# Designing a nanobody against an Hpt domain-containing protein

The surface this nanobody covers is mostly helical, with aromatic and aliphatic side chains bordered by charged ones. It belongs to an Hpt domain-containing protein from Desulfomicrobium.

Target sequence: MNKIEHENFLIWDKETMLERFLGDEHLAKEILTYFLEDLPLRIEGLKKSLNAKDMASAALHAHSVRGAAANMGADILQHLAKEMEVACNNNDVDNLNRNIKSLEEAAQDFLKEISMHEN

Starting nanobody: EVQLVESGGGLVQTGGSLRLSCTASGSNIRFFNMGWYRQVPGTQYELVAGITVGGKTEYEDSVKGRFTISRDNAKNTLYLQMNSLKPEDTGMYYCAGTDFLYDDRSWGQGTQVTVSS

Predicted structure:
Amino acid sequence: MNKIEHENFLIWDKETMLERFLGDEHLAKEILTYFLEDLPLRIEGLKKSLNAKDMASAALHAHSVRGAAANMGADILQHLAKEMEVACNNNDVDNLNRNIKSLEEAAQDFLKEISMHEN
Amino acid sequence: EVQLVESGGGLVQTGGSLRLSCTASGSNIRFFNMGWYRQVPGTQYELVAGITVGGKTEYEDSVKGRFTISRDNAKNTLYLQMNSLKPEDTGMYYCAGTDFLYDDRSWGQGTQVTVSS
């Protein structure tokens, strides 16, 4: 992980997540659990669209992950999903391969960060 | 992905009541903003009642006080209790849900409500 990017973005911004859910910690925890279970499936859908050369579908998947990450306070994941969406829209094949690897790593980092905050 | 199946429609006299059900499978509607829509001739769909993941409800003005939306997350089922029915409530009623987190939208196939004079 780039040290400069790490300093500027959080793996998990819990305060932003709680503000999104109006301080309802029970709802936020339930949605977070849902996100953790579903995120790998969404990333697989993105990868399938890229393998099929279906950039419109890939961009939609990336956009969906970006929005979900924003709601959950996953700043790094959100940033990388945005870069993935832009690369899809520009048909930037070289950046697509780097971006998908980075996105998968950020998803795993988010999962680890959440598990470290849970009992 | 969620699949939605409506039931409970039928023919009822003015002033009568019906309870619509929408049973979901494939995903838990707990994480969906859910709604009942009806198809008005000449338009695609009109929101009748909605309920958010947080439990906030809203209603079209013409049904306020007569219709009640609710959900039972344990049964994965959305309900619409329709009281004091009027002929203008006649239409095809659809259950729809939007995944709160990913914005995926799903629709049922509809159930007919017919209110006779």

Numbering is sequential along each chain, without an antibody scheme. Every structure and effect on binding here is computed, not measured.

Initially, the nanobody's Phe31, Phe100, Leu101 and Tyr102 cover a hydrophobic patch that includes the target's Phe21, Ile31, Tyr34, Phe35 and Ala68. Nanobody Arg30 and Asp104 form salt bridges with target Glu30 and Arg42, respectively. Each design mutates the best so far, called the incumbent. Mutations always belong to the nanobody.

## Design 1: Ser27→Thr + Gly54→Met + Phe100→Tyr + Tyr102→Phe

Predicted affinity improves, making this the incumbent. In CDR2, Met54 reaches the target's Phe21 and Leu27, where glycine had no steady contact. In CDR3, Tyr100 keeps target Phe21 but loses Ile31, while Phe102 stays in place and gains a backbone hydrogen bond to target Ser64. Position 27 in CDR1 remains off the interface. Methionine's added hydrophobic coverage plausibly helps, though no mutation is isolated.

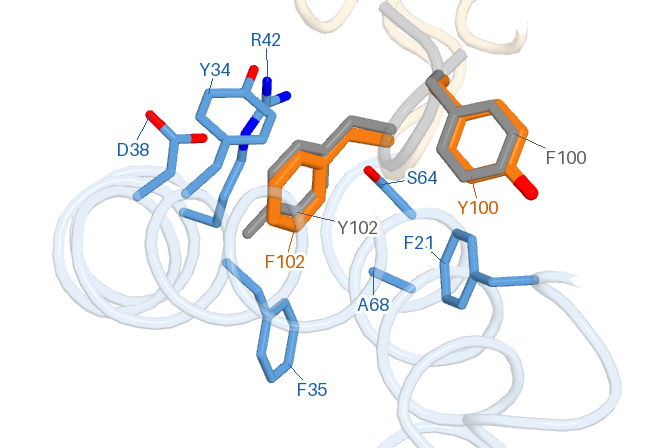
Tyr102→Phe and Phe100→Tyr near target Phe21, Tyr34 and Ser64, with old side chains gray, new ones orange and target residues blue. In every panel, a dashed line is a polar contact in that particular model; the text follows the consensus of the predictions, so the two can differ.

## Design 2: Asp99→Tyr

This mutation seems to hurt predicted binding badly. The incumbent's Asp99, in CDR3, hydrogen-bonds to target Tyr34 and forms a salt bridge with Arg42. Tyrosine removes the charge and adds bulk, but no reliable complex emerges to show which matters.

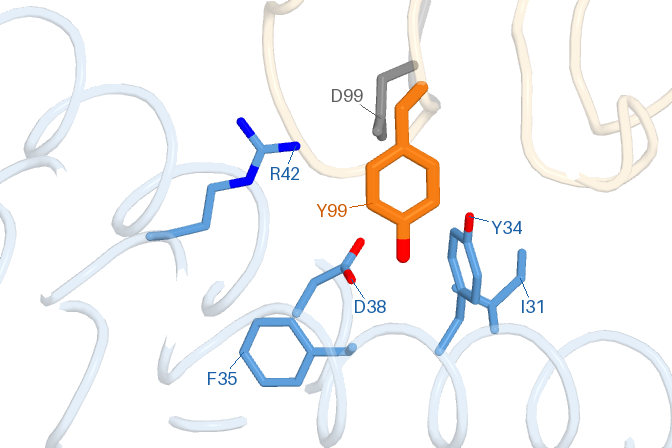
Asp99→Tyr near target Tyr34, Asp38 and Arg42.

## Design 3: Met54→Ile + Tyr100→Ile

The result is a looser predicted binder than the incumbent. Ile54 only grazes target Leu27, and Ile100 shifts to target Ile31, so both leave Phe21. Nanobody Leu101 gains target Met72, apparently too little compensation. Short, branched side chains may lack the reach for Phe21.

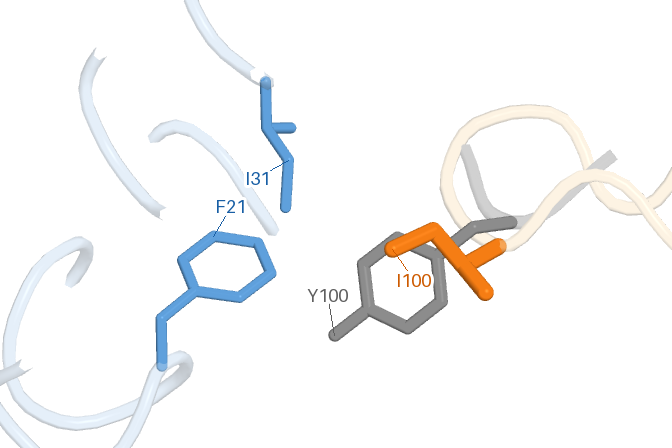
Tyr100→Ile near target Phe21 and Ile31.

## Design 4: Phe31→Pro

Predicted affinity is essentially unaltered, so the incumbent stays. In CDR1, proline keeps target Tyr34 but gives up Glu30 and Ile31. Neighbouring Arg30 settles against target Leu27 and Glu30, perhaps compensating, while nanobody Asp99 comes close to the like-charged target Asp38.

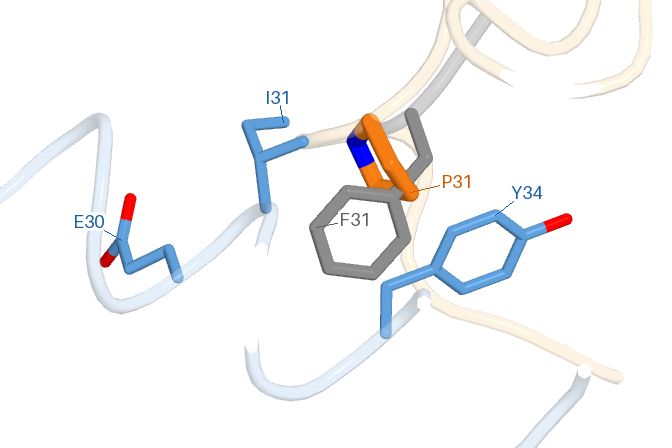
Phe31→Pro near target Glu30, Ile31 and Tyr34.

## Design 5: Arg30→Lys + Phe32→Tyr + Asp99→Thr + Tyr100→Phe

Together these appear very harmful to computed binding, and the nanobody cannot be placed reliably. They alter both the Arg30 bridge to target Glu30 and the Asp99 bridge to Arg42. They also change Phe32, which brushes target Tyr34, and the ring against Phe21, so blame cannot be assigned.

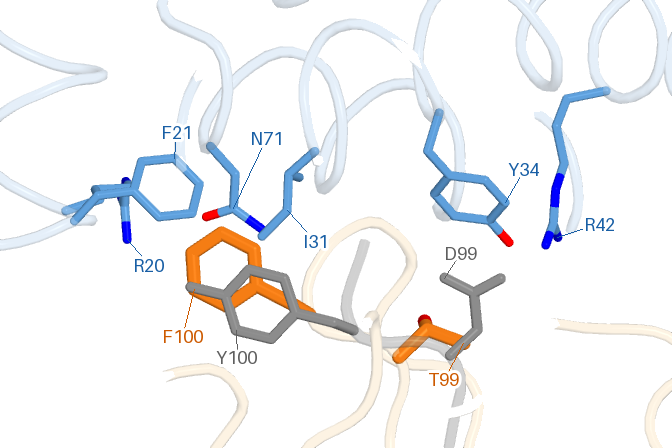
Tyr100→Phe and Asp99→Thr near target Phe21, Tyr34 and Arg42.

## Design 6: Phe32→His + Tyr100→Pro

This nanobody is predicted to bind far more loosely, with no trustworthy placement. Phe32 had only marginal contact with target Tyr34. Proline at 100 removes the ring against target Phe21 and constrains the backbone, either of which could unsettle CDR3.

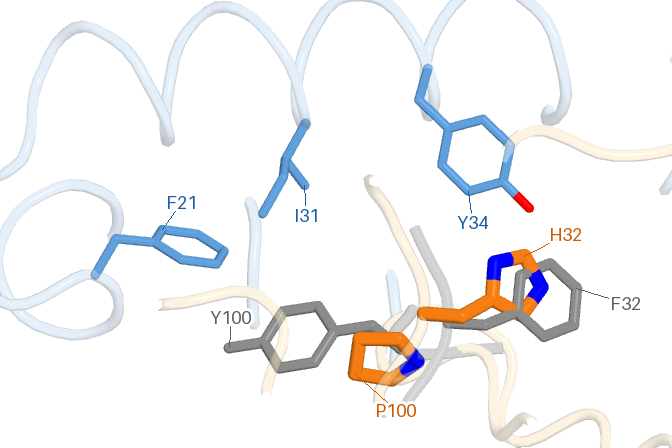
Tyr100→Pro and Phe32→His near target Phe21, Ile31 and Tyr34.

## Design 7: Asp99→Met + Tyr100→His

Predicted affinity is severely compromised. Methionine cannot reproduce aspartate's polar bonds to target Tyr34 and Arg42, and histidine offers Phe21 a smaller, more polar ring. The modelled complex is too uncertain to confirm either explanation.

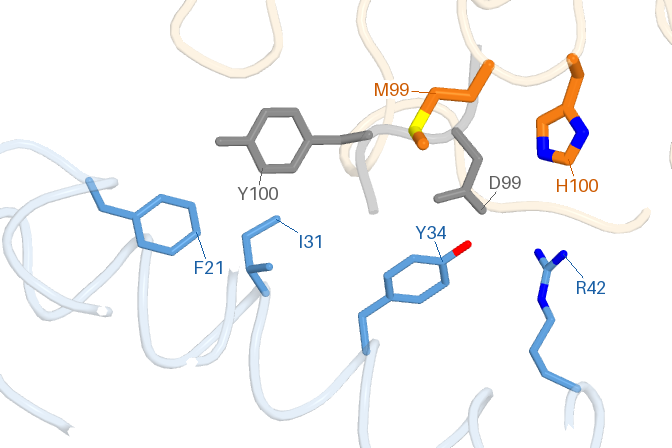
Asp99→Met and Tyr100→His, overlaid on the incumbent's pose near target Phe21, Tyr34 and Arg42.

## Design 8: Phe31→Pro + Asp99→Tyr

The pair seems to help predicted binding and is carried forward. Pro31 rests on target Tyr34. Tyr99 gives up aspartate's partners, instead lying against target Asp38 and hydrogen-bonding to it. Nanobody Tyr100 gains target Asn71 and Leu101 gains Met72, while Phe102 loses Tyr34.

Separately, these mutations were neutral and strongly harmful. Proline may free room for the tyrosine, which in turn removes the repulsion from Asp38 suggested by design 4. A mutation's value can depend on its neighbours.

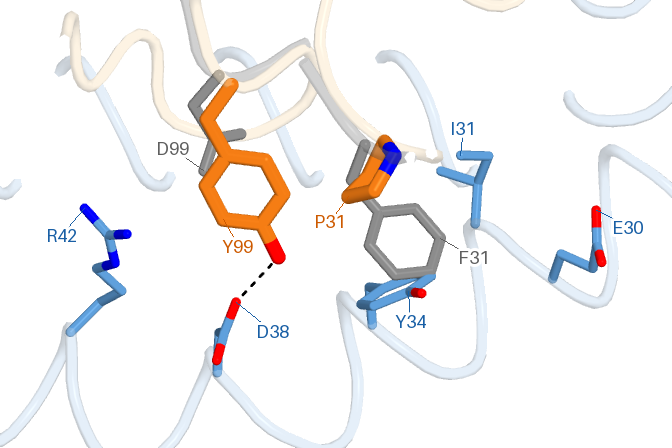
Asp99→Tyr and Phe31→Pro near target Tyr34, Asp38 and Arg42.

## Design 9: Val53→Pro + Tyr99→Trp

This variant is expected to bind much more loosely than the new incumbent, and its position is unresolved. Tryptophan lacks the hydroxyl that probably engages target Asp38. Proline might also distort CDR2, where valine just reached target Leu27.

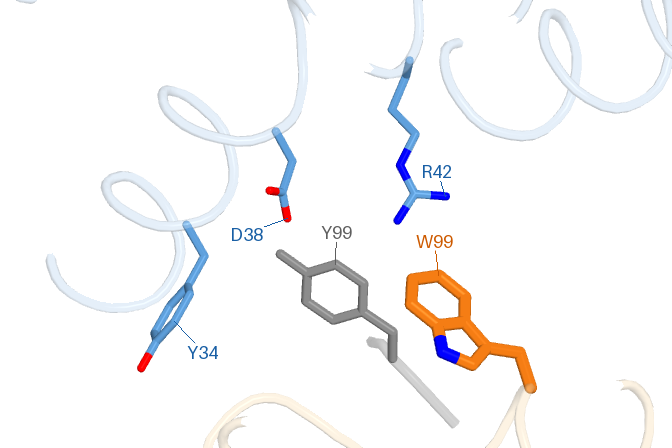
Tyr99→Trp, overlaid on the incumbent's pose near target Tyr34, Asp38 and Arg42.

## Design 10: Pro31→Thr + Tyr100→Ser

Computed affinity falls sharply, leaving no dependable complex. The incumbent's Tyr100 spans target Phe21, Ile31 and Asn71, which serine is probably too small to do. Threonine also removes proline's rigidity beside target Tyr34.

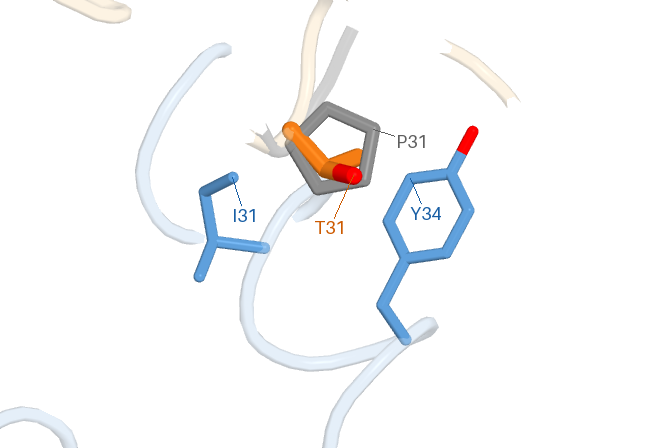
Pro31→Thr, overlaid on the incumbent's pose near target Ile31 and Tyr34.

## Design 11: Val53→Leu + Arg105→Glu

These appear to help modelled binding, giving a new incumbent. Where valine skimmed target Leu27, the longer leucine sits against Ile31, a good hydrophobic match. Nanobody Leu101 gains a backbone-to-backbone hydrogen bond with target Ala68. Position 105 in CDR3 has no steady contact either way, though its charge reversal may contribute.

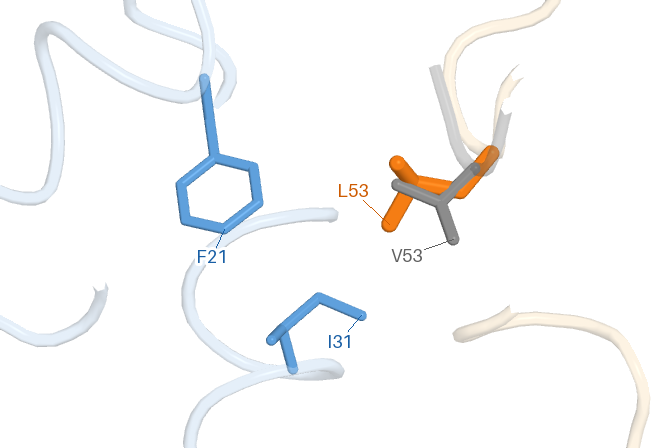
Val53→Leu near target Phe21 and Ile31.

## Design 12: Asp103→Gly

The result is a tighter predicted binder and becomes the incumbent. Neither residue at this CDR3 position steadily touches the target, so contacts do not explain the gain. Added flexibility or the lost charge might help the loop settle.

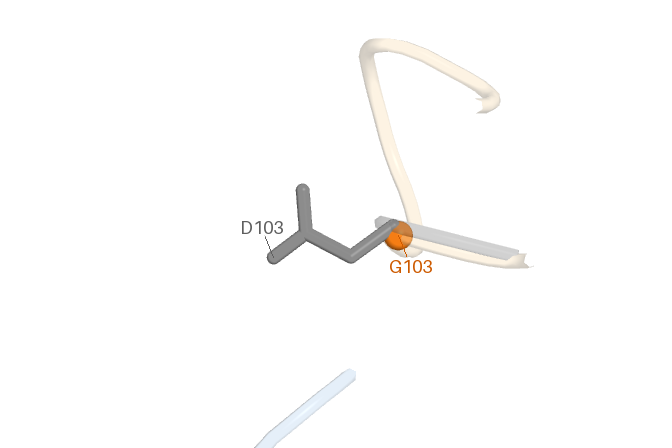
Asp103→Gly, with no target residue close enough to draw.

## Design 13: Pro31→Trp + Tyr100→Ile

Predicted affinity is heavily compromised, and no credible arrangement emerges. Tryptophan may crowd the space beside target Tyr34 that proline occupied. Isoleucine removes the ring spanning target Phe21, Ile31 and Asn71.

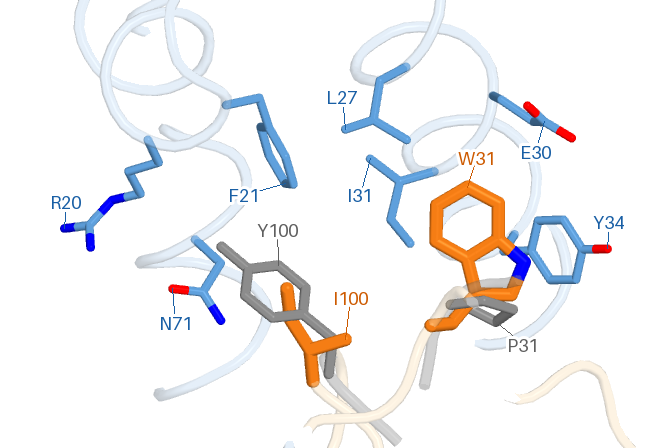
Tyr100→Ile and Pro31→Trp near target Phe21, Ile31 and Tyr34.

## Design 14: Leu53→Gly + Tyr99→Ser + Tyr100→Ile + Phe102→Leu

This set looks very damaging to predicted binding, with the complex left uncertain. Every side chain shrinks, probably withdrawing cover from target Ile31, Asp38, Phe21 and Phe35. Their separate costs are unknown.

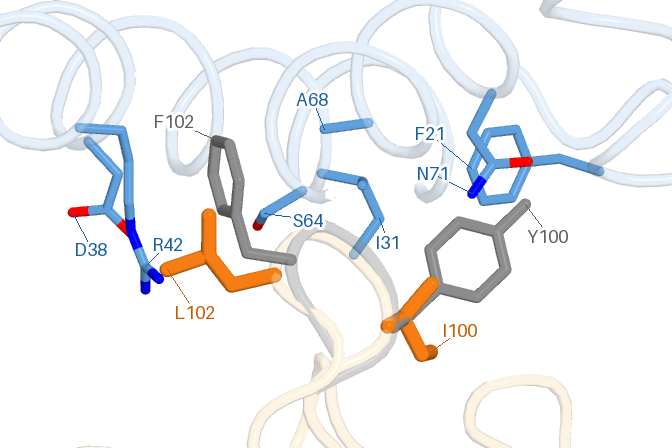
Phe102→Leu and Tyr100→Ile, overlaid on the incumbent's pose near target Phe21, Asp38, Arg42 and Ala68.

## Design 15: Leu53→Phe + Tyr100→Leu

This is a far looser binder in the prediction, despite new contacts. Phe53 spreads over target Phe21, Leu27 and Ile31, and nanobody Asn28 reaches Tyr34. Leu100 keeps Phe21 and makes a backbone hydrogen bond to Asn71, but loses Ile31. Nanobody Met54 loses target Phe21 and Leu101 loses Ala68, suggesting that the new fit displaces established contacts.

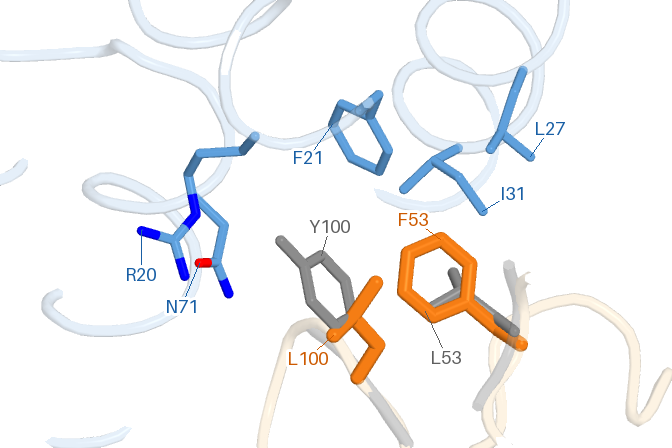
Tyr100→Leu and Leu53→Phe near target Phe21, Leu27, Ile31 and Asn71.

## Design 16: Tyr100→Phe + Asp104→Gln

Expected affinity drops steeply. Phe100 keeps tyrosine's partners, but neutral Gln104 only brushes target Arg42, and nanobody Phe102 loses its hydrogen bond to Ser64. The broken salt bridge is the likelier cause, although the missing hydroxyl cannot be excluded.

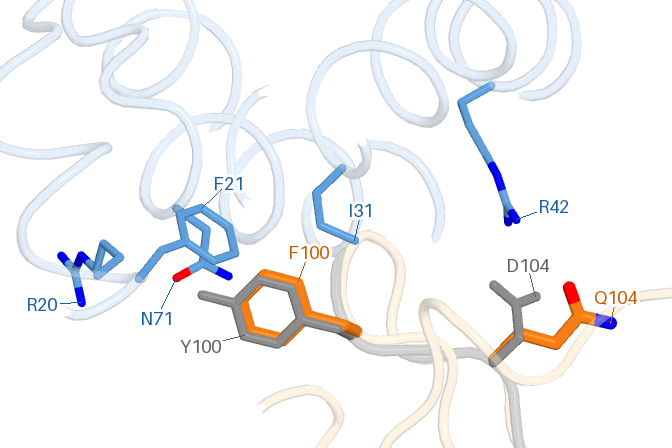
Tyr100→Phe and Asp104→Gln near target Phe21, Arg42 and Asn71.

## Design 17: Tyr99→Asp + Tyr100→Asn

The pair seems to hurt computed binding greatly, and the placement is unreliable. Aspartate replaces a hydrogen bond to target Asp38 with possible repulsion. Design 4 tolerated it beside Pro31, however, so small, polar asparagine facing target Phe21 and Ile31 may matter more.

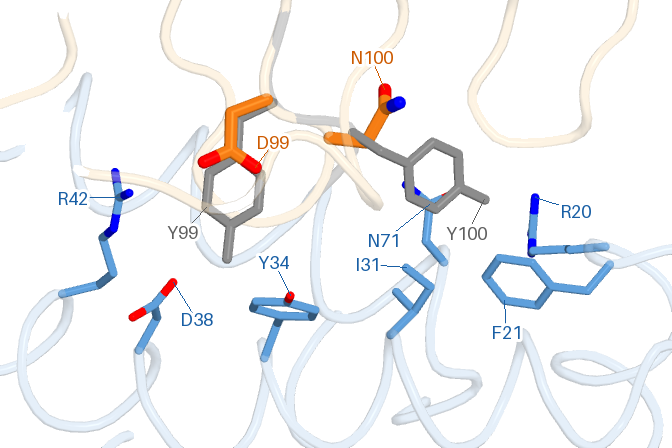
Tyr100→Asn and Tyr99→Asp, overlaid on the incumbent's pose near target Phe21, Ile31 and Asp38.

## Design 18: Pro31→Thr + Tyr100→Lys

This nanobody is predicted to bind much less tightly, without a convincing complex. Lysine would bring a charge to hydrophobic target Phe21 and Ile31, while threonine again replaces the proline against Tyr34. Either could be responsible.

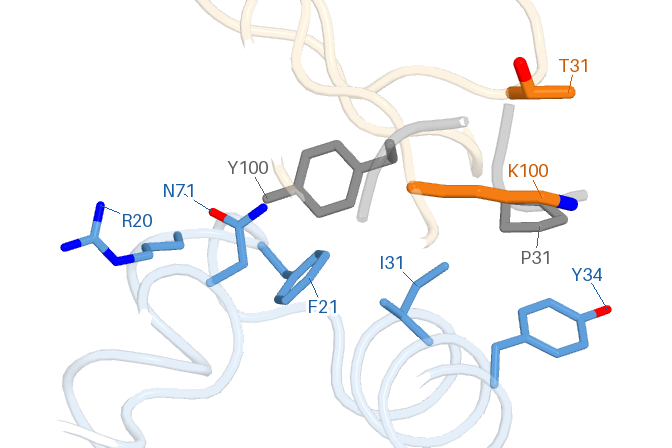
Tyr100→Lys and Pro31→Thr near target Phe21, Ile31 and Tyr34.

## What this target wants from a binder

The best is design 12, which accumulates the mutations of designs 1, 8, 11 and 12 and is predicted to bind far better than the start.

Final nanobody: EVQLVESGGGLVQTGGSLRLSCTASGTNIRPFNMGWYRQVPGTQYELVAGITLMGKTEYEDSVKGRFTISRDNAKNTLYLQMNSLKPEDTGMYYCAGTYYLFGDESWGQGTQVTVSS

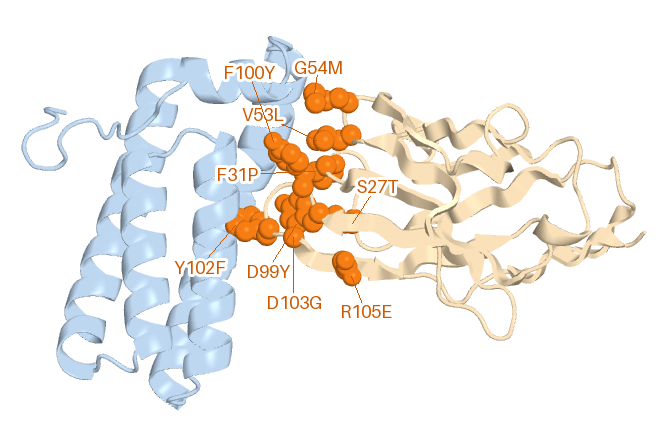
The final complex, with the target pale blue, the nanobody pale orange and side chains that differ from the start as orange spheres.

The predictions favor a hydrophobic centre supplied by CDR3. Nanobody Tyr100 covers target Phe21, Ile31 and Asn71, Leu101 lies among Ile31, Tyr34, Phe35, Ala68 and Met72, and Phe102 extends toward Arg42 and Ser64. Backbone hydrogen bonds to target Ala68 and Ser64 accompany this fit. CDR2 appears best with unhindered, flexible hydrophobic side chains: Leu53 against target Ile31, and Met54 against Phe21, Leu22 and Leu27.

At the rim, the predictions favor complementary charges, with nanobody Arg30 facing target Glu30 and Asp104 facing Arg42. They favor Tyr99 for target Asp38 when paired with compact Pro31, and glycine at 103, away from the interface.

They argue against introducing Tyr99 while Phe31 remains and, less directly, against neutralizing Asp104 or placing small, aliphatic or charged residues at 100. Every design that replaces Tyr100 scores as a weaker predicted binder, but each carries another mutation too, so the need for that tyrosine remains an inference.